The target is a protein adenylyltransferase, or possibly one domain of it. The site is a largely helical surface, with neighbouring strands and loops, that mixes hydrophobic and charged side chains.

Target sequence: MKTLNKMKAQLEMLKPLLKEKFEVETIGVFGSYSRGEQTKKSDVDVLVVFSEDAHVGFFKFLELEEFLSQKIGVKVDLVTKDALKPMLKERILKEIVYA

Starting nanobody: QVQLVESGGGLVQAGGSLRLSCTASGYTLEDMIFAWYRQAPGKERELVAAILDEDGADYADSVKGRFTISRDNTKNTVSLQMDSLKPEDTAVYYCNAREDPFARYGRESFWGQGTQVTVSS

Predicted structure:
Amino acid sequence: MKTLNKMKAQLEMLKPLLKEKFEVETIGVFGSYSRGEQTKKSDVDVLVVFSEDAHVGFFKFLELEEFLSQKIGVKVDLVTKDALKPMLKERILKEIVYA
Amino acid sequence: QVQLVESGGGLVQAGGSLRLSCTASGYTLEDMIFAWYRQAPGKERELVAAILDEDGADYADSVKGRFTISRDNTKNTVSLQMDSLKPEDTAVYYCNAREDPFARYGRESFWGQGTQVTVSS
């Protein structure tokens, strides 16, 4: 079972590529993995913020999600910060671990 | 729960064509995004084509001009027309359906079991 610390390290190593290829400015892990409550079946919740001038459409978003899943070795549920509902946003931002 | 069934795979000579079909059943979402992924032996799975009603279709660079994704919302069916096939297109092709990727946290996606495409030289 992969741990938060391993995932964080993997994301840190990937950040230059994520910025260059996918226009990612900020990336973090939240949900069960950030709380240490994950099981072998758990997807990992990943929050992303794209660069201010980014043009990320649905295809590139799906590519990024698949790329992260392959590199991390766990199915990634990718979300943008702007897609979070206000009540969920507060809880998520308290537990998120940024790379 | 949505169930996806792929069909249309098979063996074809290089330069030939195949048409894959994927039919969704169980539950219908008007704003579902359909996509085709593929995974060749010993390689990572990759996104090949995706279609969203409002944004149209988009493709991986390796298949642009050769593959065409289309959907029929009345039949909940998505197709992938594959022309000018090359040996490197050999893979298991998977149909995928999901809700708007910019929507709420926790969205599920659904996968078919895959259909084999083999392109001989």

Numbering is sequential along each chain, not an antibody scheme. All structures and binding effects here are computed, not measured, and may be mistaken. Each variant changes the nanobody's parent sequence, the best so far.

## R98M, Y105R, R107Y

What happens when these changes alter CDR3, where Arg98 pairs with the target's Glu65, Tyr105 rests on its Phe30 and Val79, and Arg107 grazes its Asp77?

The variant is predicted to bind worse. Tyr107 hydrogen-bonds to target Glu65, but this apparently cannot offset losing the salt bridge and the ring at 105.

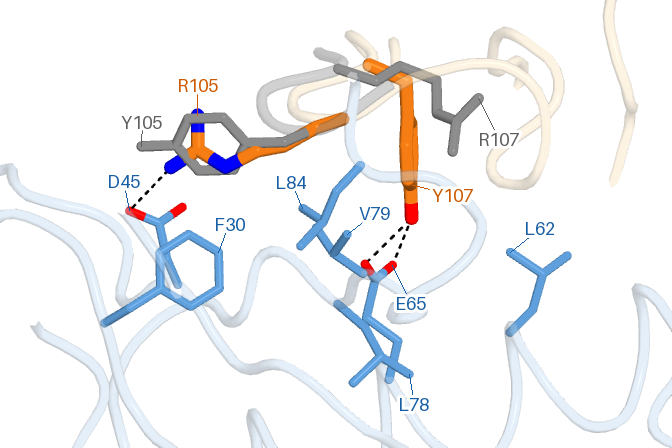
Y105R and R107Y near target Phe30, Glu65 and Val79, with old side chains gray, new ones orange and target residues blue. Dashes in these pictures mark polar contacts in a single prediction; the text counts only contacts that most of the models share.

## A50M, D58Y, R98Y

CDR2's Ala50 meets target Phe58 and Phe59, Asp58 meets target Phe59, and Arg98 pairs with target Glu65. How does replacing all three fare?

It ranks far lower, with no reliable placement on the target. Crowding in CDR2 is one possible cause.

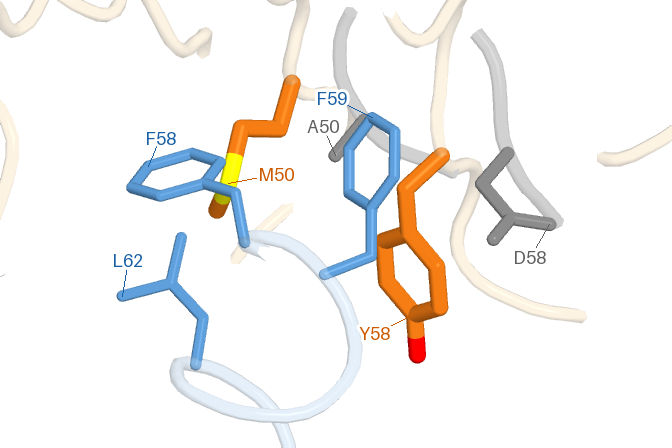
A50M and D58Y with target Phe58, Phe59 and Leu62.

## I51M, G56F, Y105W

Binder Ile51 and Gly56 skim target Phe58, while Tyr105 lies on target Phe30 and Val79. What do these substitutions do?

The modelled interaction gets weaker. Binder Phe56 reaches target Phe58 as Ile33 leaves it, and Trp105 trades target Val79 for Asp45, perhaps a poorer partner for a large ring.

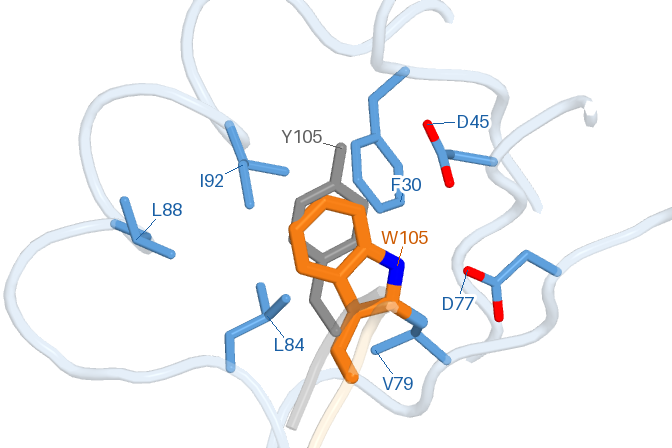
Y105W with target Phe30, Asp45 and Val79.

## F102K, R104A

How much depends on CDR3's Phe102, against target Gly57, Phe61 and Thr80, and Arg104, brushing target Ala83 and Lys85?

Predicted binding is about the same. Neither replacement makes substantial contact, suggesting that the phenylalanine contributes little in this arrangement.

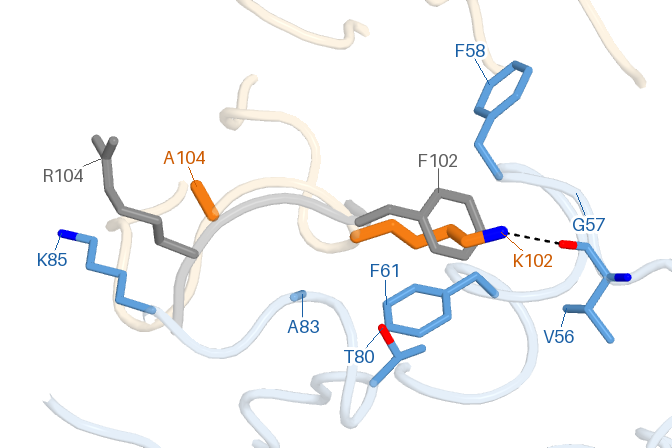
F102K and R104A with target Phe61, Thr80, Ala83 and Lys85.

## A50F, Y59M

Binder Ala50 sits against target Phe58 and Phe59, and Tyr59 only skims the latter. What follows from changing both?

The variant is expected to be a much weaker binder. Phe50 also reaches target Leu62, but binder Ile33 and Phe102 lose contacts, so the ring may disturb the fit.

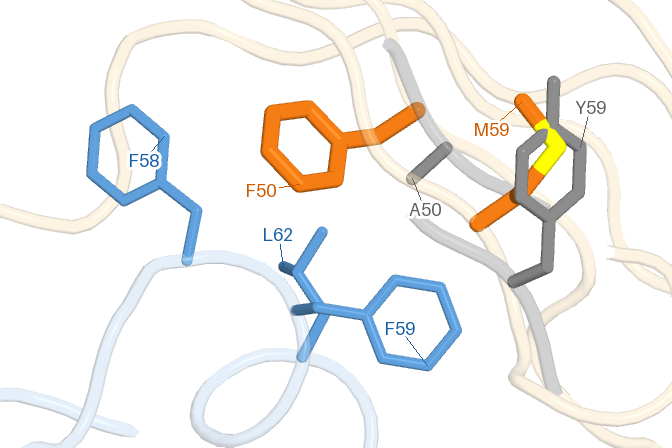
A50F and Y59M with target Phe58, Phe59 and Leu62.

## P101V, R104E

What if CDR3's Pro101, on target Phe61, becomes valine, and Arg104, near target Lys85, reverses charge?

The ranking hardly moves. Val101 adds target Phe58 and Leu62, and Glu104 forms a salt bridge with target Lys85, so extra contacts need not bring a predicted gain.

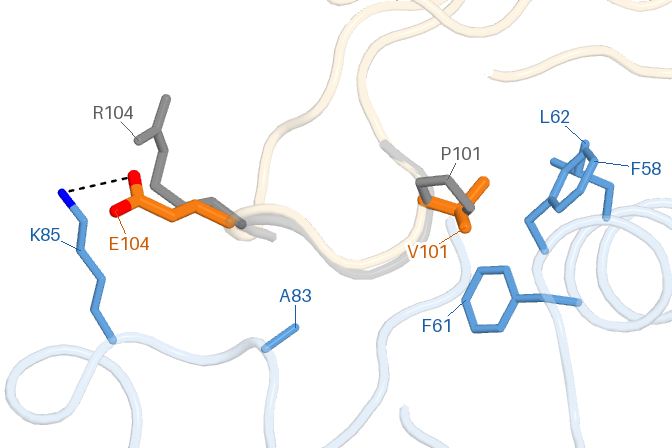
P101V and R104E with target Phe58, Phe61, Leu62 and Lys85.

## D58W, A103P

Binder Asp58 touches target Phe59, and Ala103 grazes target Ala83. How do tryptophan and proline compare?

They are predicted to weaken binding greatly, and no dependable pose emerges. Tryptophan may be too bulky, or proline may distort CDR3.

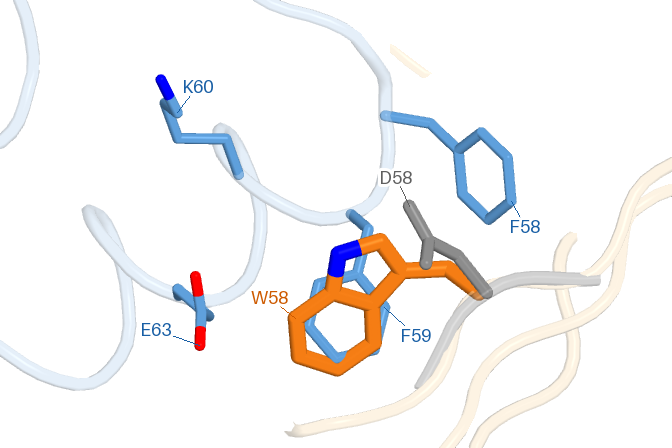
D58W laid onto the parent's pose, with target Phe58, Phe59 and Glu63.

## L52V, Y59W, P101H

What comes of changing binder Leu52, on target Phe58, Tyr59, skimming target Phe59, and Pro101, on target Phe61?

The modelled interaction is essentially unchanged. Val52 keeps its contact, and although His101 leaves the target, Ala103 takes over Phe61, possibly compensating.

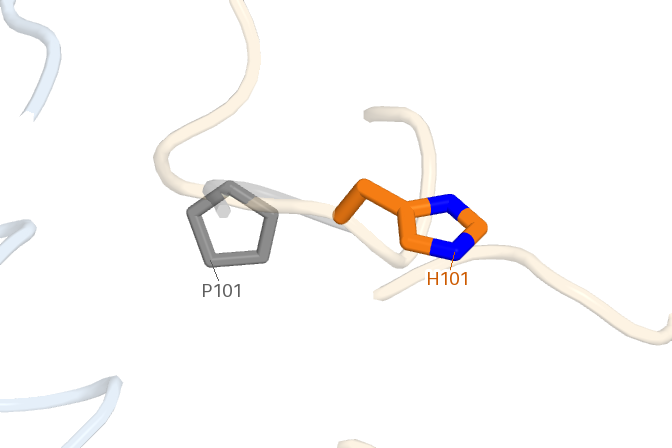
P101H, with the old binder laid onto the new pose.

## I51D, Y59Q, F102H

Binder Ile51 and Tyr59 lie at the edges of target Phe58 and Phe59, and Phe102 contacts target Phe61. What is the effect of making them polar?

The variant ranks far lower. Asp51 and His102 make no lasting contact, and binder Ala50 loses target Phe58. Since lysine is tolerated at 102, disruption of CDR2 is a plausible cause.

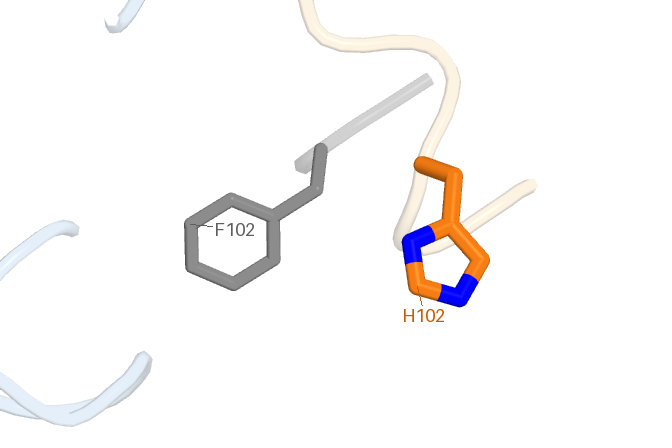
F102H, with the old binder laid onto the new pose.

## L52I, R107S

Do these changes matter, given that binder Leu52 rests on target Phe58 and Arg107 only brushes target Asp77?

Predicted binding stays level. Both new residues keep similar contacts, so Arg107 seems dispensable at this stage.

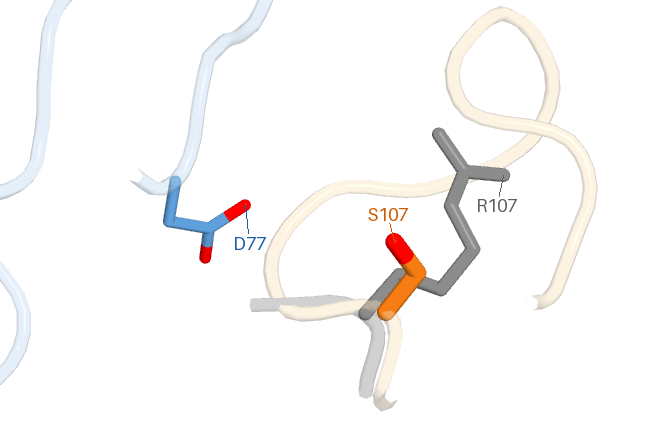
R107S with target Asp77.

## L52N, A103D, R104E

Binder Leu52 contacts target Phe58, while Ala103 and Arg104 hover by target Ala83 and Lys85. What do an amide and two acids do there?

The variant is predicted to bind better and becomes the parent sequence. Asn52 stays on target Phe58, Asp103 remains peripheral, and Glu104 lies against target Lys85 and Pro86. A more acidic loop may suit that lysine, though R104E brings no gain alongside P101V, and no single change can be credited.

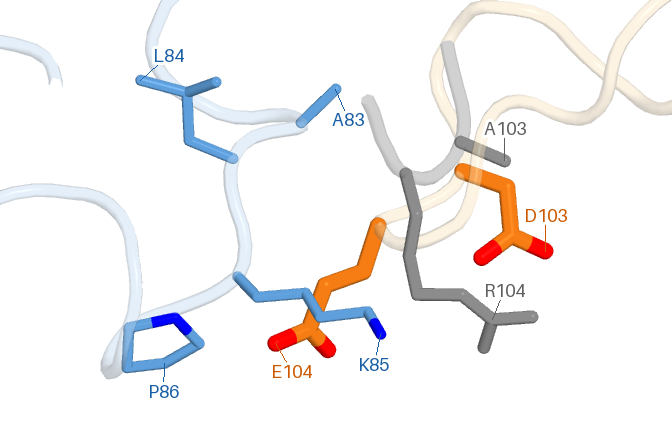
R104E and A103D with target Ala83, Lys85 and Pro86.

## I51Y, P101W

How do aromatics fare in place of binder Ile51, grazing target Phe58, and Pro101, on target Phe61?

The variant ranks about level with the parent sequence. The pose shifts, putting Trp101 on target Lys85 and moving Phe102 to target Phe30. Gains and losses may cancel.

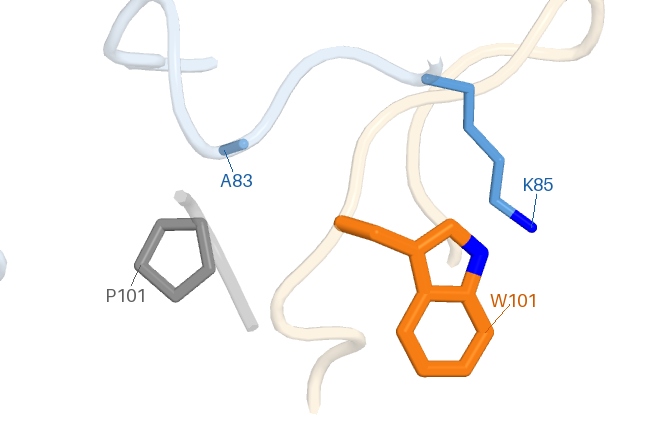
P101W with target Ala83 and Lys85, the old binder laid onto the new pose.

## D58W, D103L, Y105Q

Binder Asp58 meets target Phe59, Asp103 skims target Ala83, and Tyr105 now rests on target Lys85. What does replacing them do?

The modelled interaction gets much weaker. Trp58 hydrogen-bonds to target Glu63 and Gln105's backbone to target Ala83, but binder Leu47 and Ala50 lose contacts. Tryptophan may displace these neighbours.

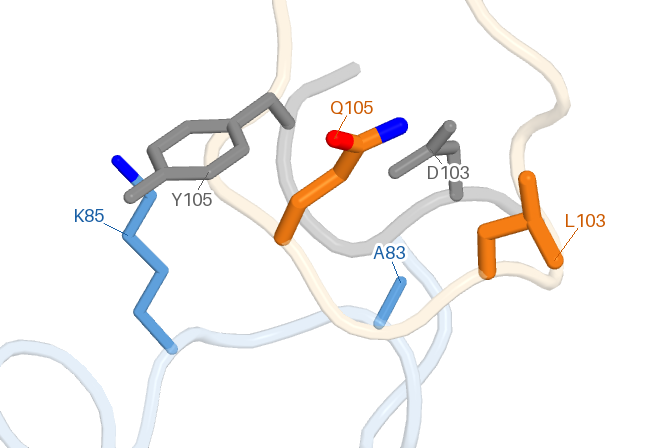
Y105Q and D103L with target Ala83 and Lys85.

## G56S, R98N

What happens when binder Gly56, near target Phe58, changes along with Arg98, which contacts target Leu62 and pairs with Glu65?

Predicted binding holds steady. Asn98 loses the salt bridge, but binder Arg107 picks up target Glu65, which probably compensates.

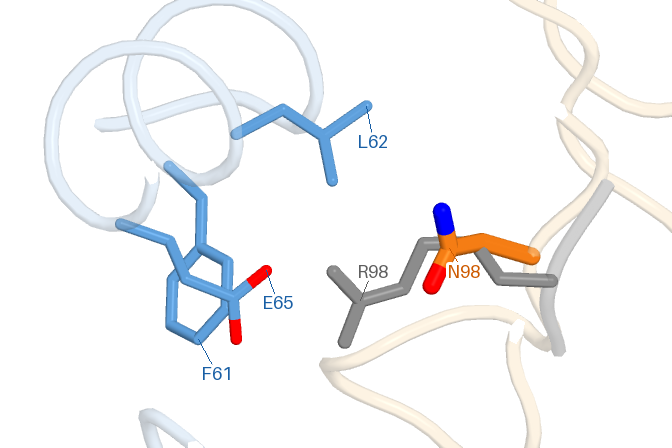
R98N with target Phe61, Leu62 and Glu65.

## P101R, F102Y

CDR3's Pro101 touches target Phe61, and Phe102 touches target Gly57, Phe58, Phe61 and Thr80. How do arginine and tyrosine compare?

They are predicted to strengthen binding, and both are carried forward. In a shifted pose, Tyr102 settles among target Phe30, Asp77, Val79, Leu84 and Leu88 and hydrogen-bonds to Asp45. Binder Arg107 engages target Glu65 and the Leu78 backbone. Tyrosine's ring and hydroxyl seem suited to this mixed pocket, though Arg101, without lasting contacts, may help reshape the loop.

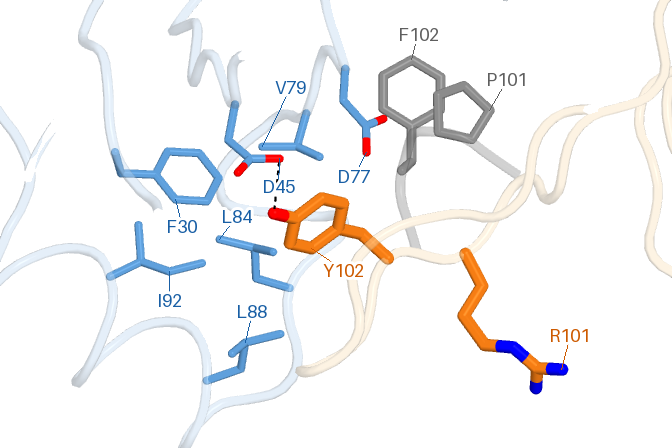
F102Y and P101R with target Phe30, Asp45, Val79 and Leu88, the old binder laid onto the new pose.

## A50R, E104L, G106L

Binder Ala50 lies against target Phe58 and Phe59, Glu104 skims target Leu88 and Arg91, and Gly106 skims target Asp77. What do these substitutions bring?

The variant ranks far lower and cannot be placed reliably. Crowding at 50 would fit the earlier variants, though the CDR3 changes may contribute.

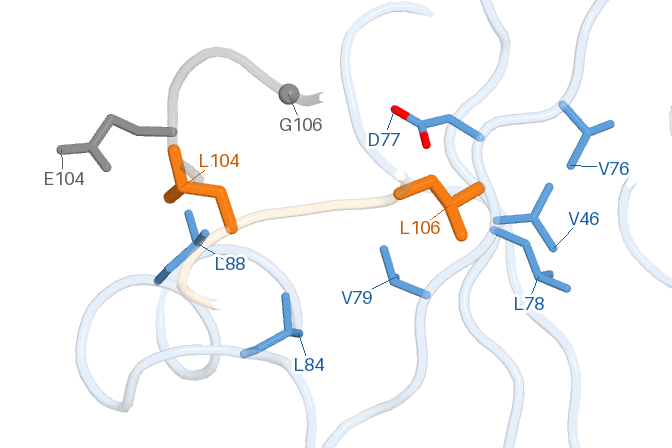
E104L and G106L laid onto the parent's pose, with target Asp77, Val79 and Leu88.

## R98S, D103W, R107L

Binder Arg98 and Arg107 both pair with target Glu65, Arg107 also with Asp77, and Asp103 grazes target Leu88. What if all become uncharged?

The variant is expected to be a weaker binder. Trp103 finds target Phe61 and Ala83, but the pose shifts and Tyr102 loses target Phe30, Asp45 and Val79. Having neither arginine to meet the acids probably contributes.

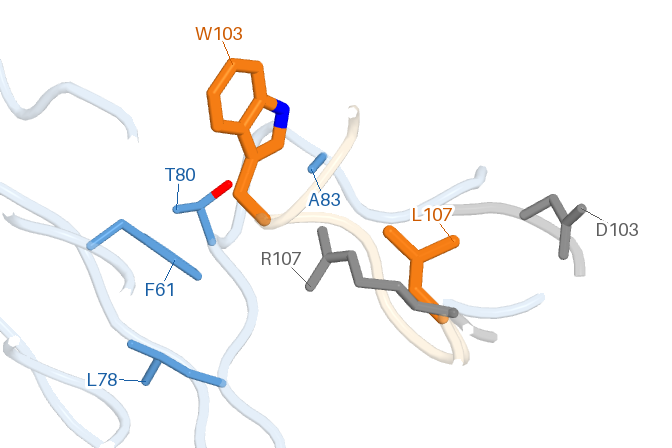
D103W and R107L with target Phe61, Leu78 and Ala83, the old binder laid onto the new pose.

## G56S, D58N, Y102E

Binder Gly56 and Asp58 lie by target Phe58, and Tyr102 occupies the pocket at target Phe30 and Asp45. How does this combination fare?

It is predicted to bind far worse. Ser56 and Asn58 keep similar contacts, but Glu102 leaves the pocket and Arg107 loses target Glu65. An acid likely suits neither the pocket's hydrophobic walls nor its aspartates.

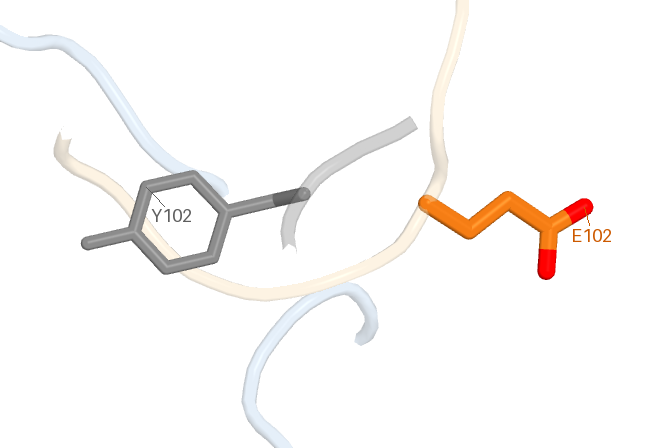
Y102E, with the old binder laid onto the new pose.

## What the predictions favor

The best design carries L52N, P101R, F102Y, A103D and R104E. It ranks far higher than the start, and its modelled interface is confident.

Final sequence: QVQLVESGGGLVQAGGSLRLSCTASGYTLEDMIFAWYRQAPGKERELVAAINDEDGADYADSVKGRFTISRDNTKNTVSLQMDSLKPEDTAVYYCNAREDRYDEYGRESFWGQGTQVTVSS

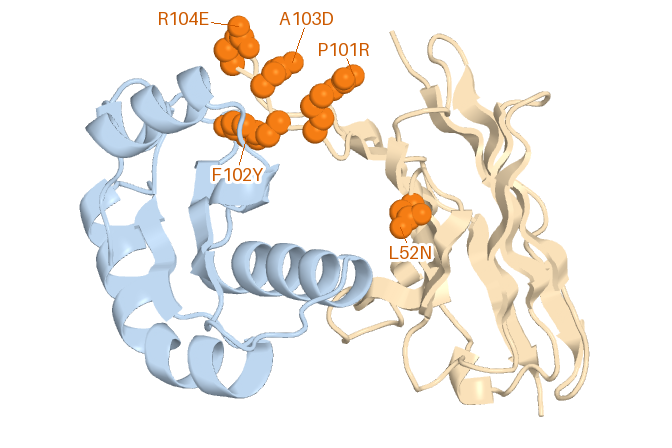
The final complex, with the target pale blue, the binder pale orange and changed side chains as orange spheres.

The predictions favor covering the target's Phe58, Phe59 and Leu62 with the binder's hydrophobic Leu47 and compact Ala50, Asn52 and Asp58. Framework Tyr37 and Arg45 meet target Glu66, though no variant tests them. In CDR3, they favor tyrosine at 102 for the pocket beside target Asp45, and arginines at 98 and 107 for target Glu65 and Asp77. Positions 52 and 101 accept varied side chains.

Avoid bulk at binder positions 50 and 58, an acid at 102, and losing both arginines. Every variant replacing Tyr105 also ranks lower. Because changes always come in groups, these preferences remain inferences.